The target is an allene oxide cyclase barrel-like domain-containing protein from Streptomycetaceae.

Target sequence: MHHLKRVGLSAATGLAALLACAAPASAVGDDTYDPSHQETLFHLITQPTDQSFLDLDGLGPSQGDELIISGNVLQNSQQVGTFSEVCTITRVAPPDQSDLLCEGTLVLPQGQITFQGRFTIMAGGPSDVTLAITGGTGVYRTAHGFIQAVNPGAAQTEIVVHLIP

Starting minibinder: MIIRFTPDVSAIEVVAVGDDRSELRLLDEDGNVLAVYPFDIPKPDPRLIFFLIMLLYFFNPGPDDDYRRDYDVEYEEDRLVVVARLVRKDD

This is the structural model for those sequences.
Amino acid sequence: MHHLKRVGLSAATGLAALLACAAPASAVGDDTYDPSHQETLFHLITQPTDQSFLDLDGLGPSQGDELIISGNVLQNSQQVGTFSEVCTITRVAPPDQSDLLCEGTLVLPQGQITFQGRFTIMAGGPSDVTLAITGGTGVYRTAHGFIQAVNPGAAQTEIVVHLIP
Amino acid sequence: MIIRFTPDVSAIEVVAVGDDRSELRLLDEDGNVLAVYPFDIPKPDPRLIFFLIMLLYFFNPGPDDDYRRDYDVEYEEDRLVVVARLVRKDD
Repeated sequence: MHHLKRVGLSAATGLAALLACAAPASAVGDDTYDPSHQETLFHLITQPTDQSFLDLDGLGPSQGDELIISGNVLQNSQQVGTFSEVCTITRVAPPDQSDLLCEGTLVLPQGQITFQGRFTIMAGGPSDVTLAITGGTGVYRTAHGFIQAVNPGAAQTEIVVHLIP
Repeated sequence: MIIRFTPDVSAIEVVAVGDDRSELRLLDEDGNVLAVYPFDIPKPDPRLIFFLIMLLYFFNPGPDDDYRRDYDVEYEEDRLVVVARLVRKDD
């Protein structure tokens, strides 16, 4: 005997897109500089354009499956770059948890910034999204710091980049 | 298997189509089938509900901060459908 069930779940927080950033050296980085910590703060929007899920065994979420995302980086509604990100499922804890290890790269006019972090996703979505800056190229070749997602459930994923050059 | 998403996907359906096979179908808001993928299960399992919600959560963002996403689930022995819809936050 089957059971027809209707369940309304609120998507209060989402991890639809992960990240975008720009350096303040000459073009981007119009936000607050904190000289006491030698950080530059950027506000960027990530806009996914290509999104795939790799289901290795065809049985739904399992260890090793990947979310694969690329898209545009916007600042002040203008595209300033692109990004790529891959998240790998490293653990599935039924009924409602997955651990994701994410890594990616922002491609900006003055160089690239790389980032990585781990999330746990539950039915309500992630509660915190913070990623470590792991390095870069060009003007970002000594980059450190971290990235936080703001309003991760919104249609536009805004990120704040805490860049230590 | 690689499941590719476009911005117009708003629902996902898993339907048994043979003895040991199912299909995963990506649907738009009108219920039109946008893509079909083979799925190596004989029929949908209710534990897939969270997986389908997770996929829609990642790949069907809402239009702005004034909205949240809710998910309607229809489950029968041979068919599971999850539909994302946008709800104004104060509703």

All structures and binding outcomes here are computed, and none has been tested experimentally.

What follows from the binder loop mutations p.Gly62Tyr and p.Glu77Ser? Gly62 shares a backbone hydrogen bond with target Ala155, while Glu77 has no steady contact.

Prediction: Affinity is expected to stay about the same, so the starting design remains the current lead. Tyr62 loses the bond and only grazes that target loop, suggesting the bond contributes little.

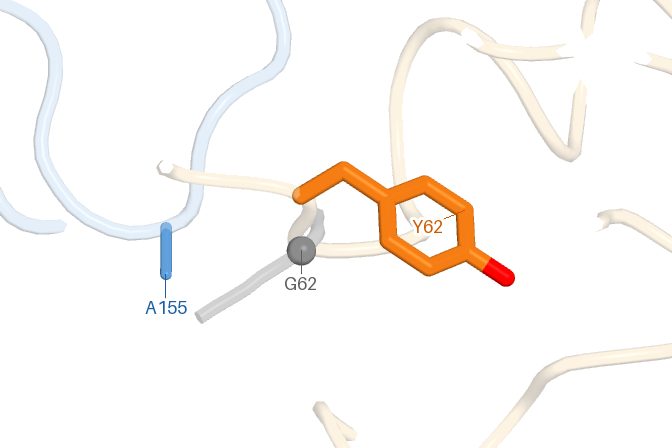
Binder p.Gly62Tyr near target Ala155, with the old residue gray, the new orange and the target blue. Dashes in these pictures mark polar contacts in a single prediction; the discussion ignores those that don't recur across predictions.

How do p.Tyr57Trp and p.Tyr71Trp fare together? Tyr57, on the binder's helix, hydrogen-bonds to target Thr13 and touches Gly14, Leu15 and Pro126. Binder strand residue Tyr71 touches target Leu9 and bonds to its backbone.

Prediction: The pair is expected to enhance affinity and becomes the current lead. Trp57 meets target Ala16 and Pro126, and Trp71 stays against Leu9. Larger rings may compensate for the lost hydrogen bonds, though neither mutation can be credited alone.

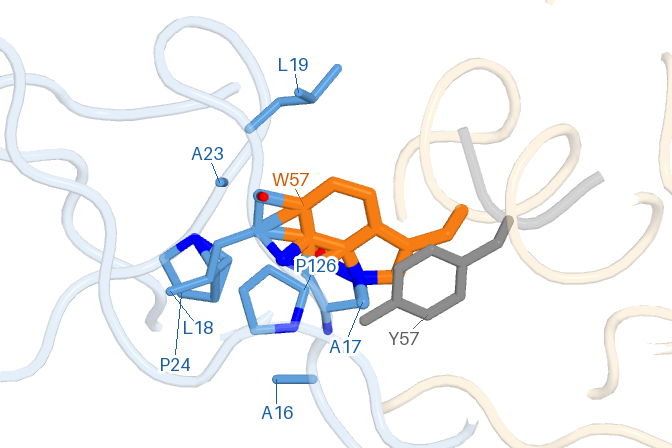
Binder p.Tyr57Trp with target residues including Ala16 and Pro126.

What does adding a hydroxyl through p.Phe50Tyr do? This helix residue touches target Asp96, Gln97 and Ile121 through Ala123.

Prediction: Little change in affinity is expected, and the current lead stands. Tyr50 hydrogen-bonds to target Ser98 and the Gln97 backbone but leaves the Ile121 stretch, perhaps an even trade.

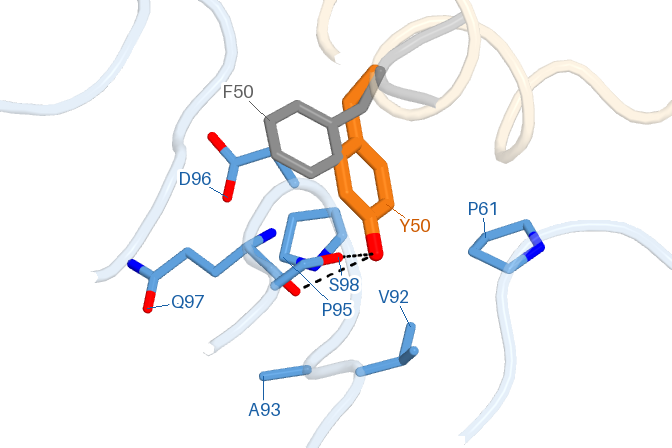
Binder p.Phe50Tyr beside target Pro95, Asp96, Gln97 and Ser98.

Binder strand residue Glu74 rests against target Leu4. What if p.Glu74Asp shortens it?

Prediction: Expected affinity holds level, and the mutant is set aside. Asp74 has no lasting contact, while a shifted pose gives binder Gly62 a backbone bond to target Gly153. The Leu4 contact seems dispensable.

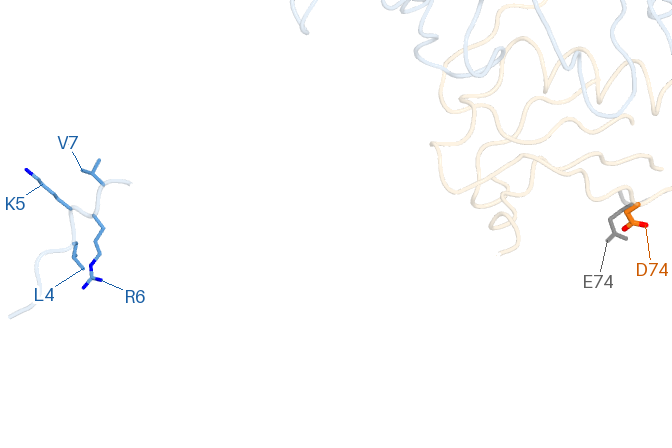
Binder p.Glu74Asp near target Leu4 through Val7.

What comes of combining p.Met1Lys, p.Phe59Ile and p.Glu74Met? Met1 pairs with target Asp55, Glu74 touches Leu4, and helical Phe59 covers target Gln51 through Phe53, Leu67 and Ile69.

Prediction: This mutant is expected to reduce affinity and is dropped. Lys1 keeps the backbone pairing and Met74 brushes Leu4, but Ile59 reaches only Gln51. Losing the ring's broad coverage is a plausible cause, although it is not isolated.

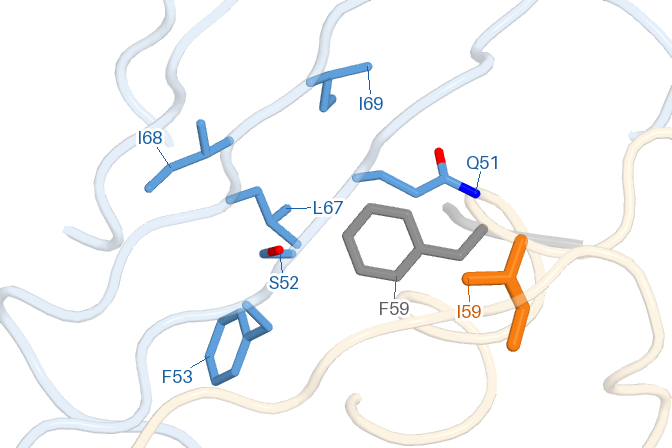
Binder p.Phe59Ile with target Gln51, Phe53, Leu67 and Ile69.

Phe39, on a binder strand, lies against target loop residues Gly58 and Leu59. How does p.Phe39Val compare?

Prediction: Valine is expected to enhance affinity, making this the current lead. The pose shifts, and binder Asp40 loses its backbone bond to Gly58. Val39 still touches target Leu59, now joined by binder Leu24, Leu48 and Phe51. The smaller side chain probably makes room for that leucine in a hydrophobic pocket.

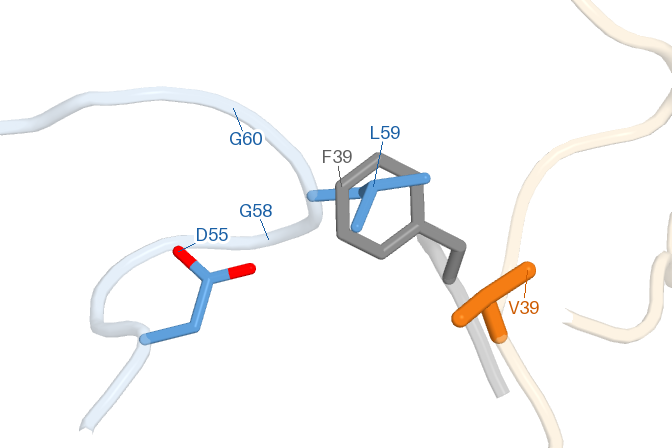
Binder p.Phe39Val beside target Asp55, Gly58, Leu59 and Gly60.

What is the effect of p.Arg4Glu, p.Pro7Lys and p.Trp57Tyr? Arg4 and Pro7 skim the target strand around Gln51, while Trp57 now contacts target Ile121, Gly125, Pro126, Pro152 and Gly153.

Prediction: Reduced affinity is expected, so the current lead stays. Glu4 remains peripheral and Lys7 has no stable partner. Tyr57 gains target Leu15 but loses Ile121, Pro152 and Gly153, which may matter, as may the altered charges.

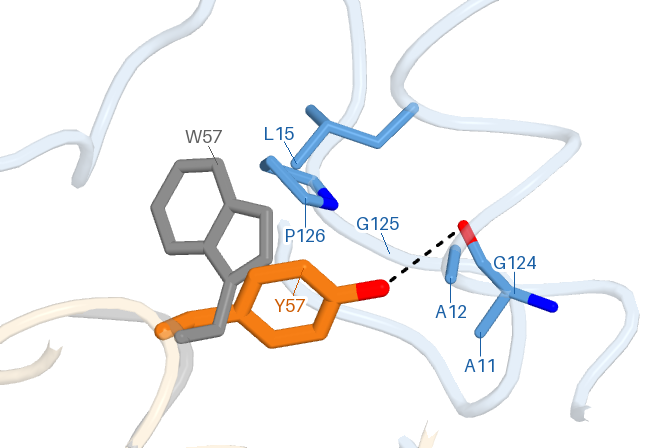
Binder p.Trp57Tyr near target Leu15, Gly125 and Pro126, with the old binder overlaid on the new pose.

Helical Phe58 sits against target Leu67, Leu100, Phe119 and Ile121, whereas binder Arg4 and Arg69 hardly reach the target. What do p.Arg4Gln, p.Phe58Val and p.Arg69Thr do?

Prediction: They are expected to reduce affinity and are not kept. The pose moves, Gln4 and Thr69 stay marginal, and Val58 retains only Leu67. Valine is probably too short to span this hydrophobic patch.

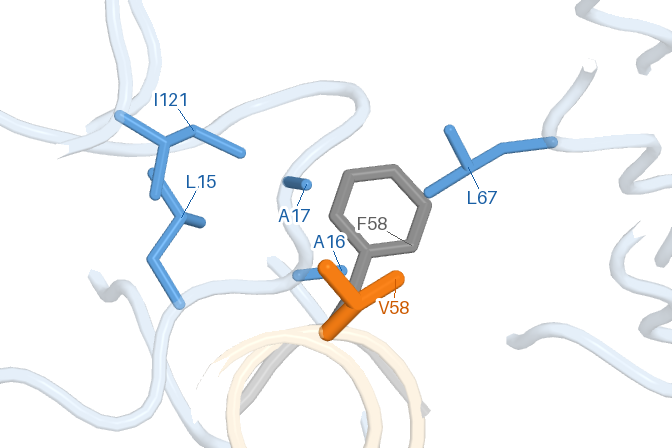
Binder p.Phe58Val near target Leu67 and Ile121, with the old binder overlaid on the new pose.

What about p.Ile3Thr, p.Pro7Leu and p.Phe59Tyr? Ile3 touches target Phe53 and pairs with its backbone, Pro7 grazes Gln51, and Phe59 still covers the target strands around Phe53 and Leu67.

Prediction: A large reduction in affinity is expected, and the mutant is discarded. It cannot be placed reliably on the target, so its contacts are unknown. Introducing hydroxyls at nonpolar contacts is one possible cause.

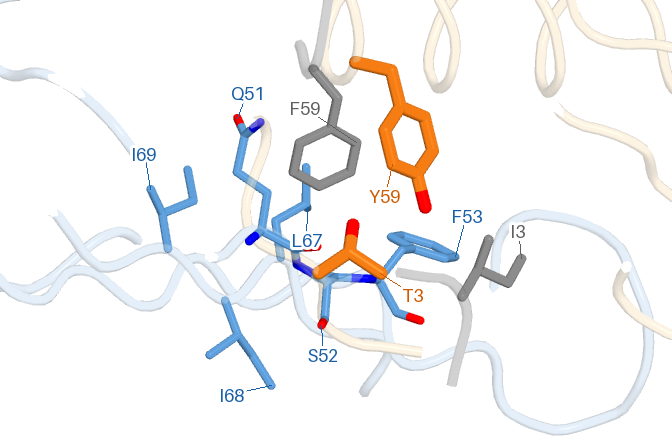
Binder p.Phe59Tyr and p.Ile3Thr, laid onto the earlier pose, near target Gln51, Phe53, Leu67 and Ile69.

The binder's helical Ile53 only brushes target Ala123. What happens with p.Ile53Glu?

Prediction: Glutamate is expected to reduce affinity sharply and is rejected. It finds no steady partner, and binder Leu24, Val39 and Leu48 all lose target Leu59. Local contacts do not explain this; the charge may disturb how the helix sits.

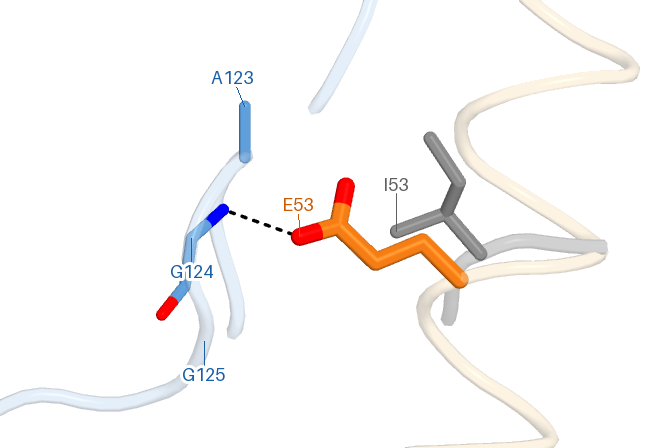
Binder p.Ile53Glu near target Ala123, Gly124 and Gly125.

How does a mutant with p.Phe5Asn, p.Phe50Tyr and p.Asn60Gly fare? Loop residue Phe5 bonds to target Gln51 through the backbone, Phe50 touches target Asp96, Gln97, Met122 and Ala123, and Asn60 has no regular contact.

Prediction: The combination is expected to enhance affinity and becomes the current lead. Asn5 keeps its bond and nestles against Gln51, Tyr50 touches Asp96 and Ala123, and Gly60 skims target Ala155. In the shifted pose, binder Phe58's backbone bonds to Gln51, while Phe59 leaves target Phe53, Leu67 and Ile69. Since p.Phe50Tyr alone was neutral earlier, the loop mutations may contribute, but their roles are not separated.

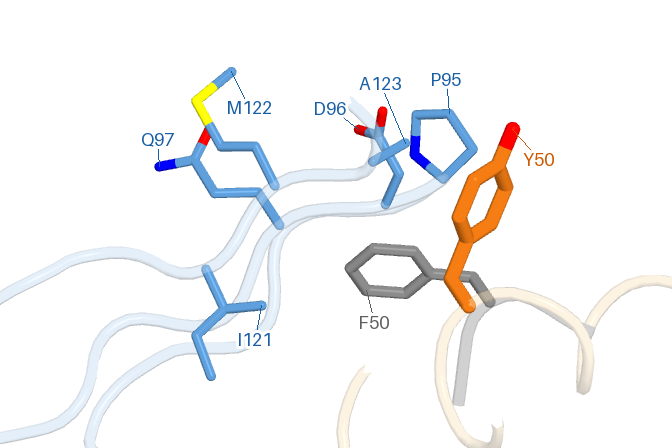
Binder p.Phe50Tyr with target Asp96, Gln97, Met122 and Ala123.

What results from p.Val14Glu, p.Phe51Gly and p.Asp64Thr? Strand residue Val14 touches target Leu59, helical Phe51 contacts target Phe53 and Leu59 through Pro61, and Asp64 lacks a steady partner.

Prediction: These are expected to reduce affinity greatly, leaving the current lead in place. As the pose shifts, Glu14 loses Leu59, Gly51 merely grazes target Pro61 and Ser98, and Thr64 stays free. Adding a charge and removing a ring probably spoil the pocket.

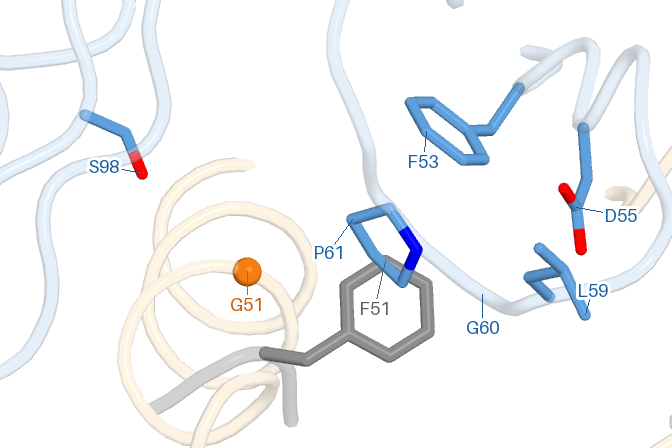
Binder p.Phe51Gly beside target Phe53, Leu59, Gly60 and Pro61.

Binder strand residue Leu24 touches target Leu59, and Gly62 now skims target Ala154 and Ala155. What do p.Leu24Ser and p.Gly62Tyr bring?

Prediction: Expected affinity falls steeply, and neither is kept. Tyr62 gains contact with target Thr13 and Gly153 through Ala155 in a shifted pose, but binder positions 24, 39, 48 and 51 all release Leu59. Tyr62 was tolerated earlier, so the small, polar serine is the likelier cause.

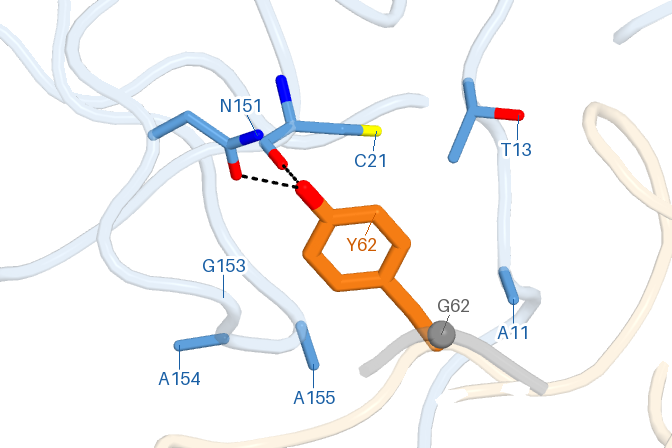
Binder p.Gly62Tyr near target Thr13 and Gly153 through Ala155, with the old binder overlaid on the new pose.

How do p.Met1Arg and p.Ile2Thr in the binder's first strand compare? Met1 pairs with the backbone of target Asp55, and Ile2 lightly touches target Ser52 through Leu54.

Prediction: The pair is expected to reduce affinity markedly and is dropped. The pose shifts, yet Arg1 keeps the pairing and adds a salt bridge to Asp55, while Thr2 retains the light contacts. These contacts do not account for the loss.

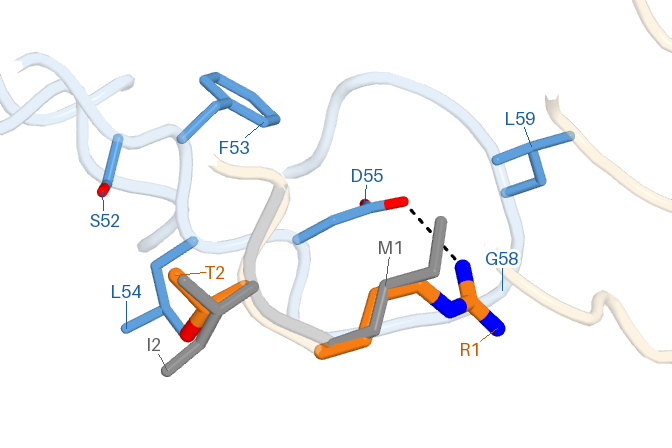
Binder p.Met1Arg and p.Ile2Thr along target Ser52 through Asp55.

What follows from p.Trp57Ile and p.Pro63Leu? Trp57 touches target Pro126 and Pro152, bonding to the latter's backbone, and loop residue Pro63 grazes target Asn151 and Ala154.

Prediction: Affinity is expected to be essentially unchanged, so the current lead stays. Ile57 only brushes target Ile121 through Ala123, and Leu63 remains peripheral. A shifted pose adds contacts that may compensate, including a hydrogen bond from binder Trp71 to the Ala123 backbone.

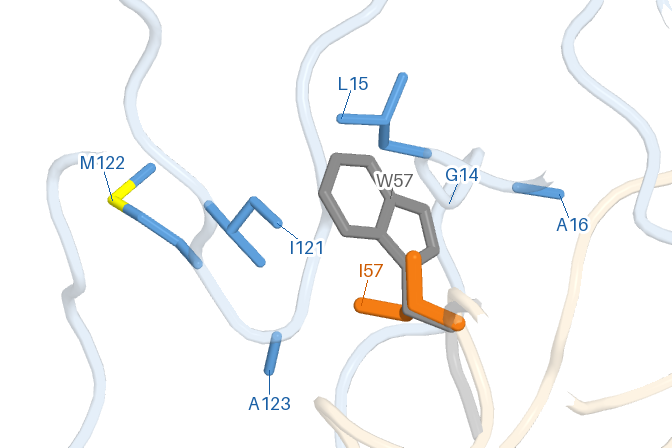
Binder p.Trp57Ile near target Ile121 through Ala123, with the old binder overlaid on the new pose.

Binder loop residue Ile41 skims target Leu59, while Phe58 bonds to target Gln51 and touches Leu67, Ile121 and Gly153. What do p.Ile41Trp and p.Phe58Asn do?

Prediction: They are expected to reduce affinity severely and are not adopted. The pose shifts and Asn58 keeps only its backbone bond. Trp41 bonds to target Gly58 and touches Leu59, which loses binder Val39, Leu48 and Phe51. Crowding the pocket and removing the phenyl ring could both contribute.

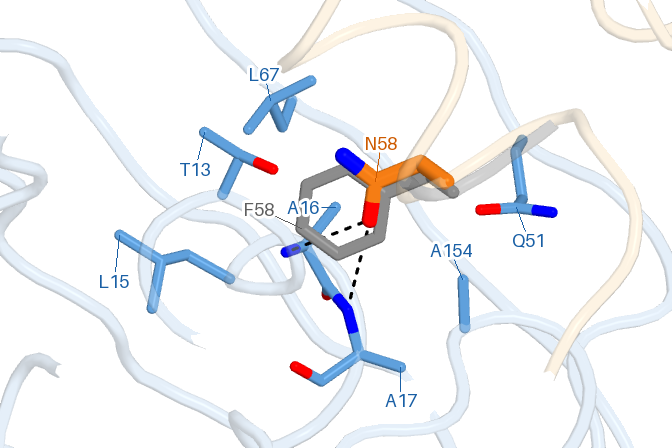
Binder p.Phe58Asn near target Gln51 and Leu67, with the old binder overlaid on the new pose.

The best design overall carries p.Phe5Asn, p.Phe39Val, p.Phe50Tyr, p.Tyr57Trp, p.Asn60Gly and p.Tyr71Trp. Its interface is modelled with confidence, and the mutations together are expected to enhance affinity greatly over the start.

Final sequence: MIIRNTPDVSAIEVVAVGDDRSELRLLDEDGNVLAVYPVDIPKPDPRLIYFLIMLLWFFGPGPDDDYRRDWDVEYEEDRLVVVARLVRKDD

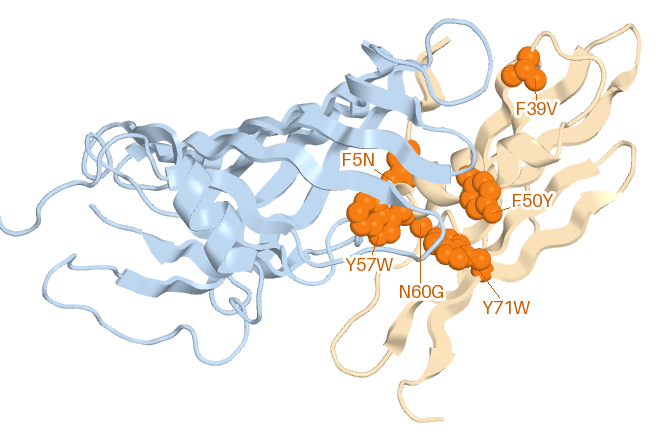
The final complex, with the target pale blue, the binder pale orange and side chains that differ from the start as orange spheres.

The predictions favor a binder whose residues 1, 3 and 5 pair through their backbones with target Asp55, Phe53 and Gln51. They also favor a hydrophobic pocket for target Leu59, built from binder Val14, Leu24, Leu48, Phe51 and a compact Val39. Along the binder's helix, nonpolar Phe51, Met54 and Leu55 cover target Phe53, and a large hydrophobic residue at 58 reaches target Leu67 and Ile121. Position 50 accepts phenylalanine or tyrosine, and tryptophan suits 57 without appearing essential.

The less favored mutants, most carrying several mutations, argue against polar or bulky substitutions around the pocket, a negative charge at binder position 53, shrinking Phe58, and replacing Phe59 or the first three residues. An added salt bridge or hydrogen bond does not by itself ensure higher predicted affinity.